# A nanobody against an Asp23/Gls24 family protein

A phenylalanine on one of the target's helices lay at the centre of this site, met by all three binding loops (CDRs) of the starting nanobody. The target was an Asp23/Gls24 family envelope stress response protein from Mycoplasmatota.

Target sequence: MEHVSVNTKMNFSFNVELKVIREAILSIQKKINTIKFDKNFLLLLNSPKTNVSISMNYKIKNIKDFAFETKRLIFLIEQKVFSLINTKPININLVFEGIINENQ

Starting nanobody: QVKLQESGGGLVQPGGSLRLSCASSVPTSRFTLVGWYRQAPGKQRELVAGIFRNGEIAYADSVKGRFTISRDDAKNTVFLQMNSLTTEDTAVYYCNAFLVGRRSLDEYWGQGTQVTVSS

The predicted pose of the binder on its target:
Amino acid sequence: MEHVSVNTKMNFSFNVELKVIREAILSIQKKINTIKFDKNFLLLLNSPKTNVSISMNYKIKNIKDFAFETKRLIFLIEQKVFSLINTKPININLVFEGIINENQ
Amino acid sequence: QVKLQESGGGLVQPGGSLRLSCASSVPTSRFTLVGWYRQAPGKQRELVAGIFRNGEIAYADSVKGRFTISRDDAKNTVFLQMNSLTTEDTAVYYCNAFLVGRRSLDEYWGQGTQVTVSS
């Protein structure tokens, strides 16, 4: 299983599986109906296995809220990753795909 | 380093037309969203029109059917064709663009161009 090695300031480390990080990010979708993101987003491990990058396609409900919703999605992803590996992800590459239609 | 330069503003009679241009120092194909805002004296800046990288377009209700936004990525330029102008369209028009950066949404503004609709 791929994992992130998390070093602590107390001179020990532990591993966080990528599937745990993926599930934490996916949980954002359950609480928000104004953003819809691709469940198959890319979660990429860096070479030293200390952090991740995300590439994610998403849609929003209202085009006039584009800046707000995009910034909120970035913030929520950062919070989920930080809570697990004690650092912000290296990169969050968001790809806007348009507006959520009524049938989803 | 992203620079946006508006042009094409001026004085026009009601019912007239103007075409605004926004030249970009970087490829316009890189912008997640690029478009136009305006600010009339004593009012807040408001969205006029925007075009997304995927080609989707948004207009304010007040300009729908009268204004057309377009993008020429070969020239790194965004246009706003304004027809059937009224005195209520008098404002400073600003070019605005967004880029998705590393964990950020970066926003850029031009300096604005004055449009005055007066008889």

Numbering runs sequentially along each chain, without an antibody scheme. All structures and outcomes were computed, and no experiment supports the predicted binding.

That phenylalanine, target Phe66, was initially covered by binder Thr32, Leu33, Phe52, Phe98 and Leu105. Nearby, binder Ala58 rested on target Ile63, while binder Arg103 reached target Glu78 and the backbone around Pro89. Every swap below was made in the binder, and each mutant was compared with the baseline, the best design up to then.

## CDR3 and its neighbours

Swapping threonine 32 to serine and arginine 103 to lysine gave a mutant that scored below the baseline. It had no reliable pose. Thr32 had touched target Phe66, and Arg103 had combined a salt bridge to target Glu78 with hydrogen bonds to the Pro89 and Ile90 backbone. Lysine keeps the charge but offers fewer hydrogen-bonding directions, although either swap could have been responsible.

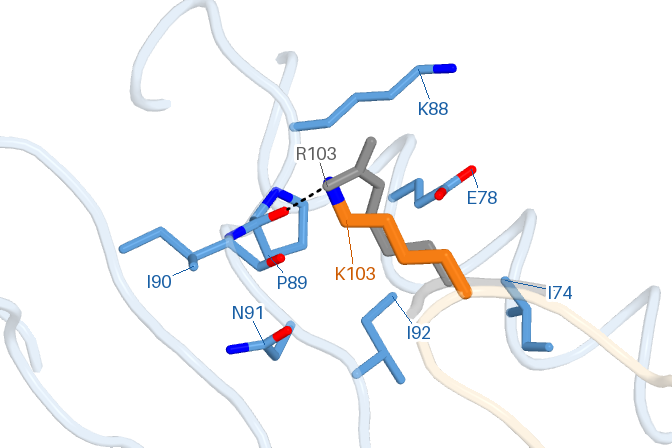
Arginine 103 to lysine near target Glu78, Pro89 and Ile90, with the old side chain gray, the new one orange and target residues blue. Only one of the repeated predictions is pictured each time, with dashes for its possible hydrogen bonds; the description keeps to bonds found in a majority of the models.

Asparagine 54 to glutamate, paired with serine 104 to methionine, also scored below the baseline. Asn54 had only grazed target Glu97 and Gly98, and Ser104 target Ile74. Repulsion between the two glutamates was plausible, but the model was too uncertain to show it.

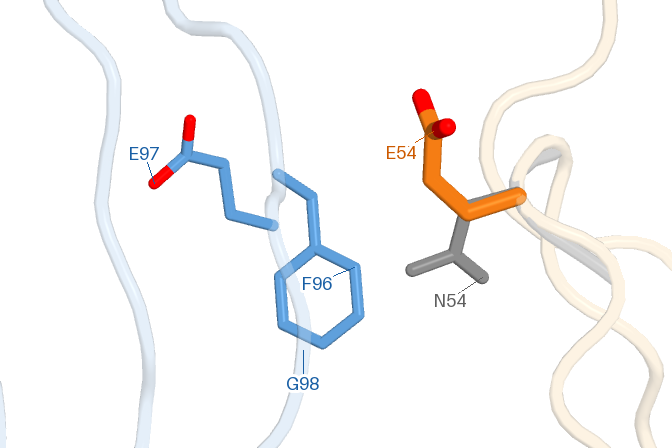
Asparagine 54 to glutamate, laid onto the earlier pose beside target Phe96, Glu97 and Gly98.

With glycine 101 to proline alone, the mutant scored below the baseline. Gly101 had scarcely touched target Ile92, so lost contact hardly explained why the complex became uncertain. Proline restricts the backbone and may have denied CDR3 a shape it needed.

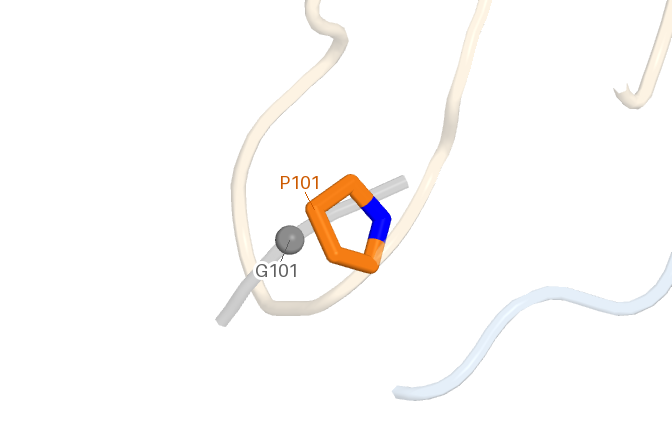
Glycine 101 to proline, with no target residue close enough to be drawn.

The mutant combining asparagine 54 to phenylalanine with phenylalanine 98 to isoleucine scored below the baseline. No dependable placement emerged. It had removed the ring lying against target Phe66 and Ala67 and added one near the charged target Glu97, and the effects could not be separated.

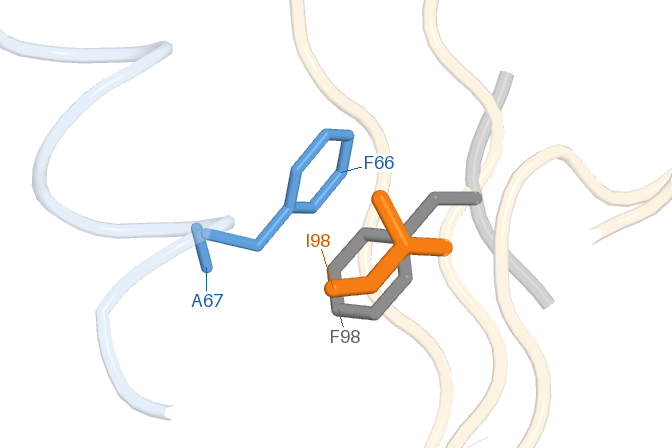
Phenylalanine 98 to isoleucine beside target Phe66 and Ala67.

Glycine 101 to lysine, arginine 103 to tyrosine and serine 104 to proline together scored below the baseline. The binding arrangement was left unresolved. Tyrosine could not replace the salt bridge to target Glu78, and both flanking swaps would be expected to limit the loop's flexibility.

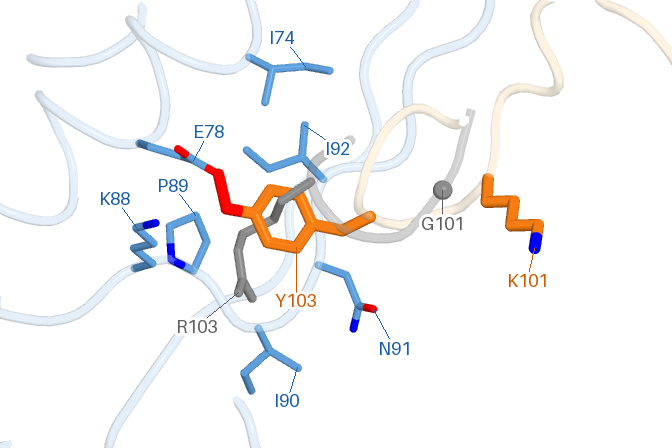
Arginine 103 to tyrosine and glycine 101 to lysine, with target Glu78, Pro89, Ile90 and Ile92.

A mutant carrying phenylalanine 52 to tyrosine, phenylalanine 98 to isoleucine and valine 100 to alanine scored below the baseline. It too lacked a trustworthy pose. Phe52 had sat among target Ile63, Phe66 and Phe96, where a hydroxyl might be awkward, while the other swaps trimmed side chains near target Phe66 and Leu94. The starting design remained the baseline.

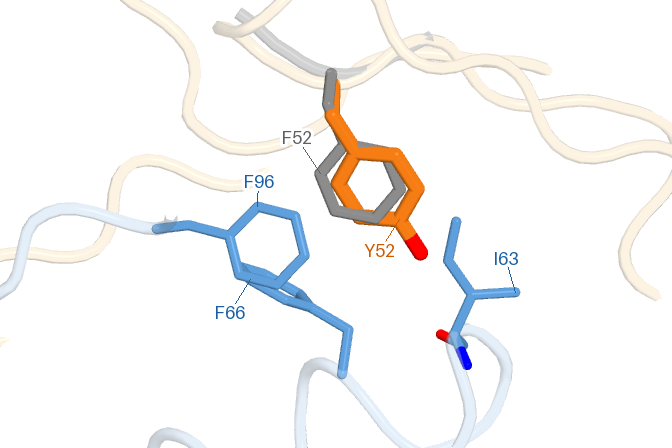
Phenylalanine 52 to tyrosine, laid onto the earlier pose with target Ile63, Phe66 and Phe96.

## CDR2, from target Ile63 to Glu97

Alanine 58 to tyrosine scored above the baseline and was carried forward. Both residues met target Ile63, but the ring presumably covered more of its nonpolar surface than a methyl group could. Elsewhere, binder Arg102 gained a backbone-to-backbone hydrogen bond with target Ile92.

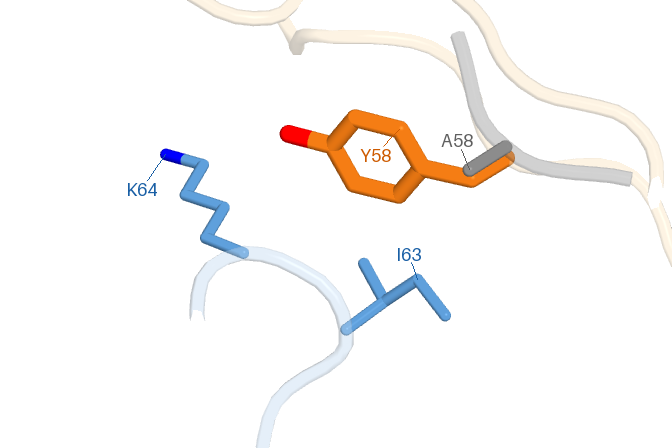
Alanine 58 to tyrosine beside target Ile63 and Lys64.

Taking tyrosine 58 to glycine scored below this new baseline. Nothing remained of the side chain that had covered target Ile63, and the pose became unreliable. Both lost packing and a looser backbone could have contributed.

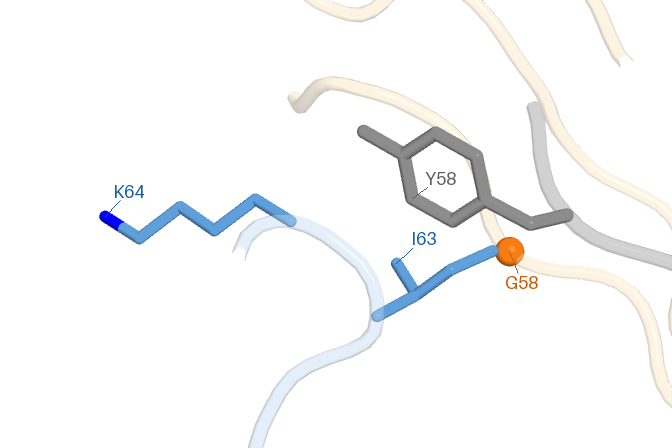
Tyrosine 58 to glycine beside target Ile63 and Lys64.

Glutamate 56 to glutamine scored about level with the baseline and was not kept. The glutamate had brushed target Gly98 and Ile99, and the glutamine did likewise while just reaching Glu97. Charge seemed to matter little at this peripheral position.

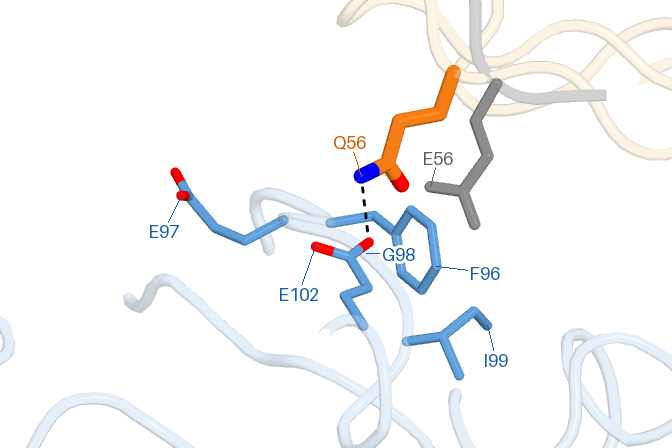
Glutamate 56 to glutamine near target Glu97, Gly98 and Ile99.

For asparagine 54 to lysine, the outcome was essentially a tie, so Asn54 stayed. Lysine turned a glancing contact with target Glu97 into packing and a salt bridge. Neighbouring contacts shifted too: binder Thr32, Leu33 and Phe52 picked up target Phe96, Ile63 and Gly98, respectively, but Phe52 left target Phe66 and Arg102 lost its bond to target Ile92. These changes may have cancelled out.

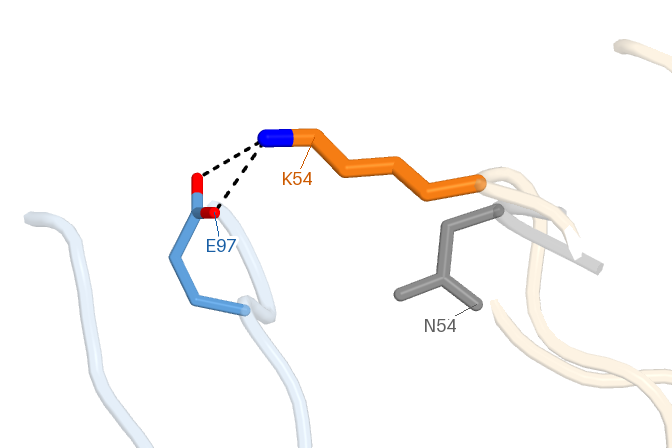
Asparagine 54 to lysine beside target Glu97.

## The target strand and the helix beside it

The swap of threonine 32 to glutamine scored above the baseline and replaced it. Where threonine had leaned on target Phe66, the longer glutamine hydrogen-bonded to the backbone of target Phe96, suggesting that the strand had polar groups available for an amide. Binder Phe52 also traded target Phe66 for Gly98 and Ile99.

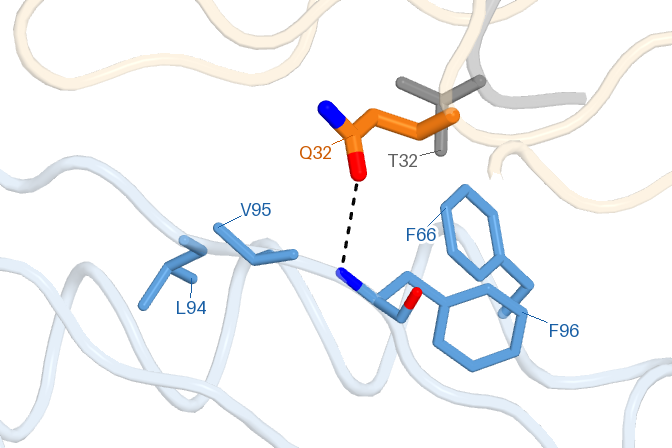
Threonine 32 to glutamine with target Phe66, Leu94, Val95 and Phe96.

Phenylalanine 52 to tyrosine with arginine 103 to lysine scored far below the baseline. Tyr52 kept the old contacts except target Ile99. Lys103, however, merely skimmed target Ile74 and Glu78, losing the salt bridge, the Pro89 backbone bond and the packing from Lys88 to Ile92. Binder Arg102 also lost its bond to target Ile90, though Gln32 gained one to target Leu94. The contacts implicated lysine, without isolating it.

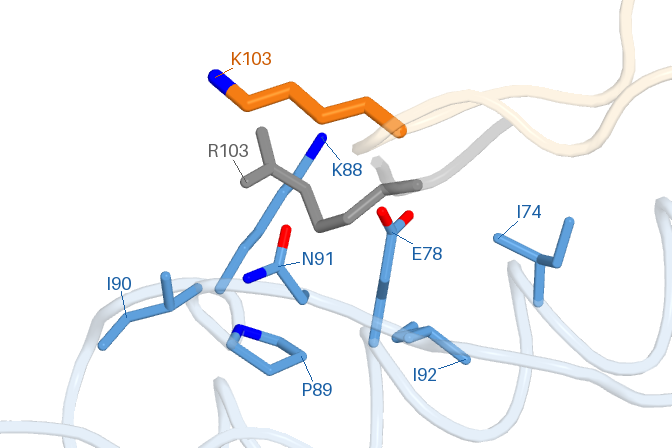
Arginine 103 to lysine among target Ile74, Glu78, Lys88, Pro89 and Ile92.

Leucine 33 to tyrosine, asparagine 54 to arginine and arginine 103 to methionine together scored far below the baseline. The model gave no credible arrangement. Tyrosine may have crowded the spot where Leu33 met target Ile63 and Phe66, and methionine could not pair with target Glu78. The effect of Arg54, near target Glu97, was unknown.

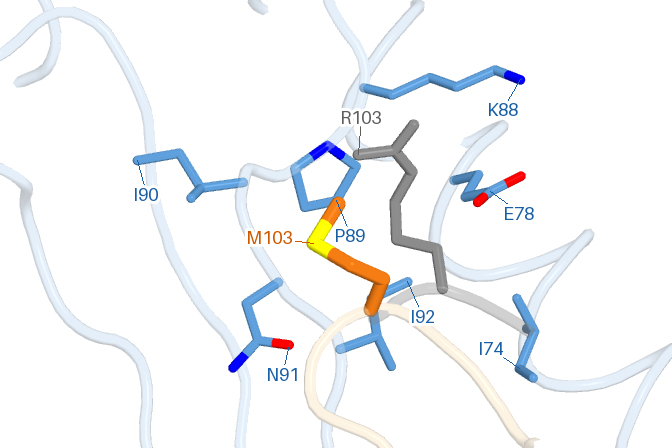
Arginine 103 to methionine near target Glu78, Lys88, Pro89 and Ile92.

On its own, phenylalanine 98 to isoleucine scored far below the baseline. The ring had rested on target Phe66 and Ala67, and without it the pose was in doubt. Hydrophobicity was evidently insufficient: a shorter, branched side chain probably could not match the ring's reach and flat face.

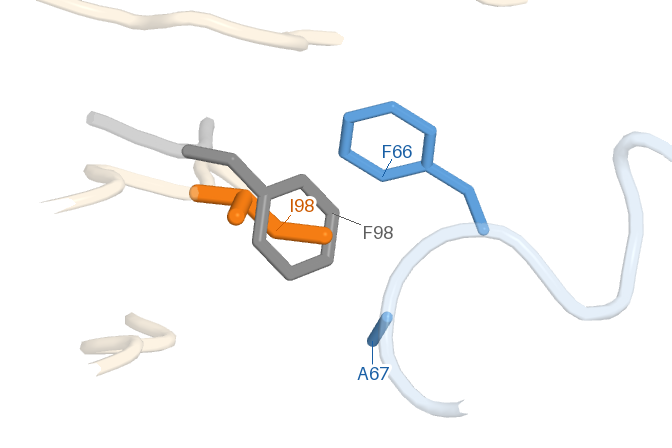
Phenylalanine 98 to isoleucine against target Phe66 and Ala67.

The mutant with tyrosine 58 to glutamate likewise scored far below the baseline. It offered target Ile63 a charge in place of a ring and found no convincing placement. Together with the alanine and glycine versions, this suggested a preference for broad nonpolar cover.

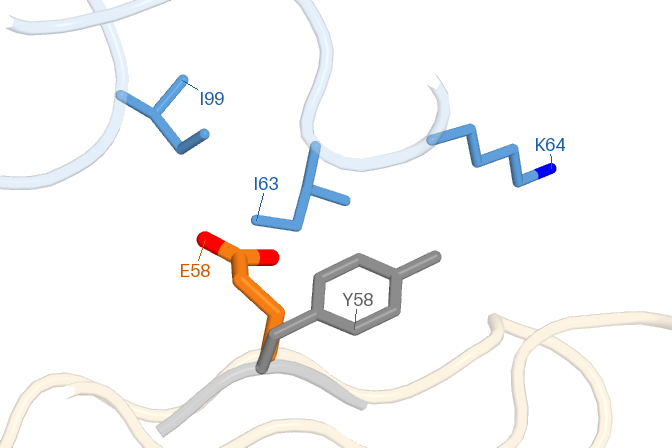
Tyrosine 58 to glutamate, laid onto the earlier pose near target Ile63, Lys64 and Ile99.

Threonine 28 to valine plus valine 100 to leucine scored above the baseline, and both were retained. Position 28 made no lasting target contact in either form. Val100 had hardly reached target Ile92 and Leu94, whereas the longer leucine lay against Asn93, making it the likelier but unproven contributor. Binder Phe52 returned to target Phe66 from Gly98 and Ile99, and Gln32 lost its bond to target Phe96.

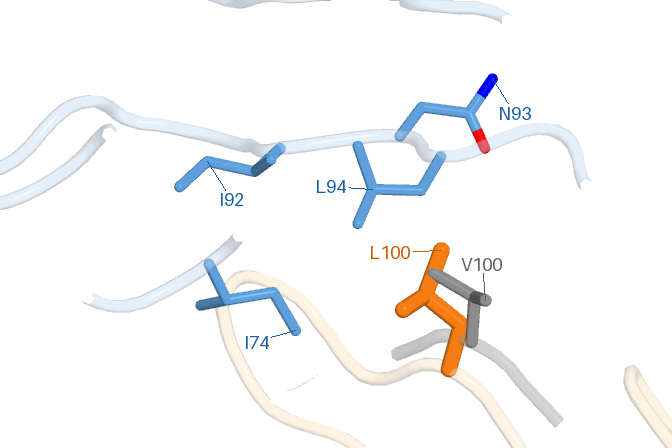
Valine 100 to leucine with target Ile74, Ile92, Asn93 and Leu94.

Leucine 105 to methionine scored below the baseline. Both touched target Ala67 and Thr70, but methionine gave up Lys71 for Phe66, and binder Arg103 gained a bond to the target Ile90 backbone. The contacts did not clearly explain the drop; leucine's branched shape may have suited the helix better.

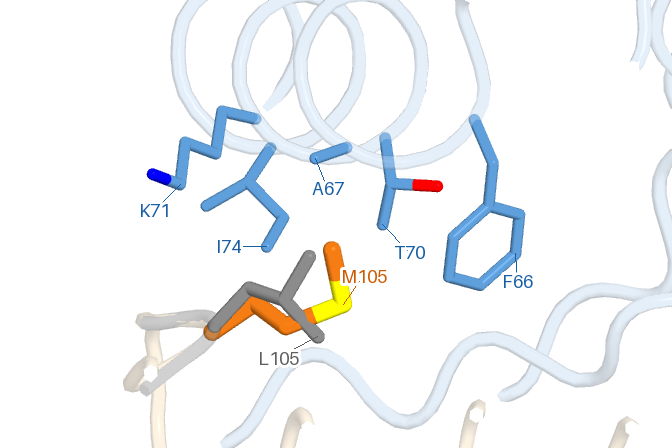
Leucine 105 to methionine along target Phe66, Ala67, Thr70 and Lys71.

## Along the strand from target Ile92 to Gly98

Asparagine 54 to alanine, glutamate 56 to glycine and leucine 100 to glutamine jointly scored above the baseline and were all carried forward. Gln100 left target Asn93 to lie against Ile74 and Leu94 and hydrogen-bond to the Ile92 and Leu94 backbone. Asn54 had by then been bonding to the target Phe96 backbone; Ala54 did so through its own backbone and also met Glu97. Gly56 dropped the faint contacts of Glu56.

Binder Gln32 now bonded to the target Leu94 and Phe96 backbone. Binder Phe52 left target Ile63 and Phe66, while framework Leu47 reached target Ile63. Fuller hydrogen bonding along the strand probably helped, but no single swap could be credited.

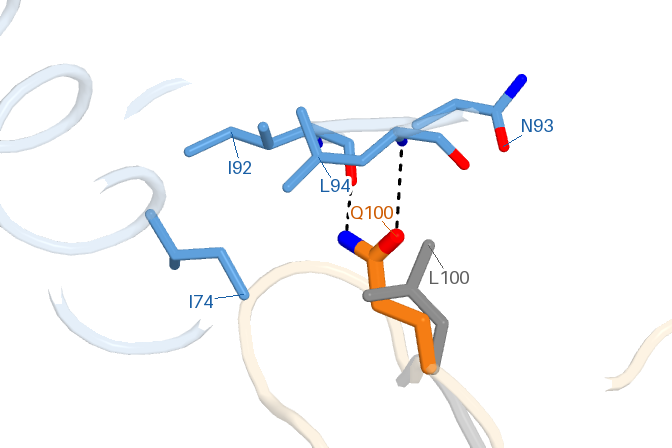
Leucine 100 to glutamine with target Ile74, Ile92, Asn93 and Leu94.

Phenylalanine 52 to alanine scored about the same as the baseline and was not adopted. Alanine still touched target Phe96 and Glu97, losing Gly98. Binder Leu33 picked up target Ile63 and Phe96, and Gly56 formed a backbone bond with target Glu97, though Arg103 lost its packing against target Pro89. Neighbours apparently compensated for the missing ring.

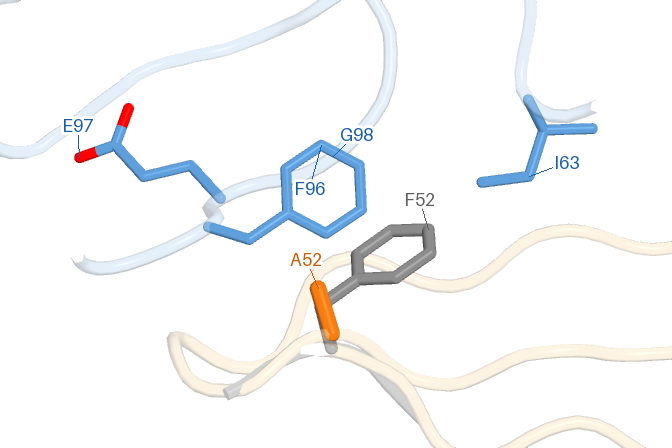
Phenylalanine 52 to alanine near target Ile63, Phe96, Glu97 and Gly98.

## What the target wants

The best design carried Val28, Gln32, Ala54, Gly56, Tyr58 and Gln100. It scored far above the start, with a confidently predicted interface.

Best design: QVKLQESGGGLVQPGGSLRLSCASSVPVSRFQLVGWYRQAPGKQRELVAGIFRAGGIYYADSVKGRFTISRDDAKNTVFLQMNSLTTEDTAVYYCNAFLQGRRSLDEYWGQGTQVTVSS

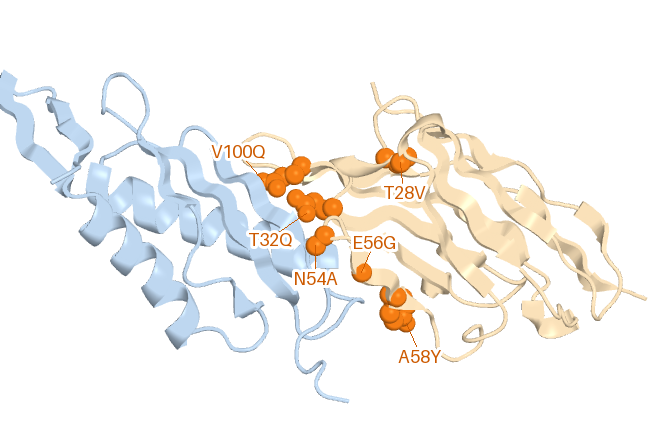
The whole final complex, with the target pale blue, the binder pale orange and side chains that differ from the start as orange spheres.

The predictions favored nonpolar cover for the target's helix and adjoining loop: binder Phe98 on Phe66 and Ala67, Leu33 on Phe66, Leu105 along Ala67, Thr70 and Lys71, and Tyr58 on Ile63.

Along the target backbone from Ile92 to Phe96, they favored hydrogen-bond partners. The binder supplied glutamines at 32 and 100, the backbones of Ala54 and Arg102, and Arg53, which also bonded to target Asn93. Binder Arg103 held target Glu78 and the Pro89 backbone; every mutant replacing it scored lower, though each carried other swaps.

The clearest things to avoid in the binder were isoleucine at 98, glycine or glutamate at 58, proline at 101 and methionine at 105. The models were more tolerant of losing the charge at 56 or, in the best design, the ring at 52, and an added salt bridge to target Glu97 brought no predicted gain.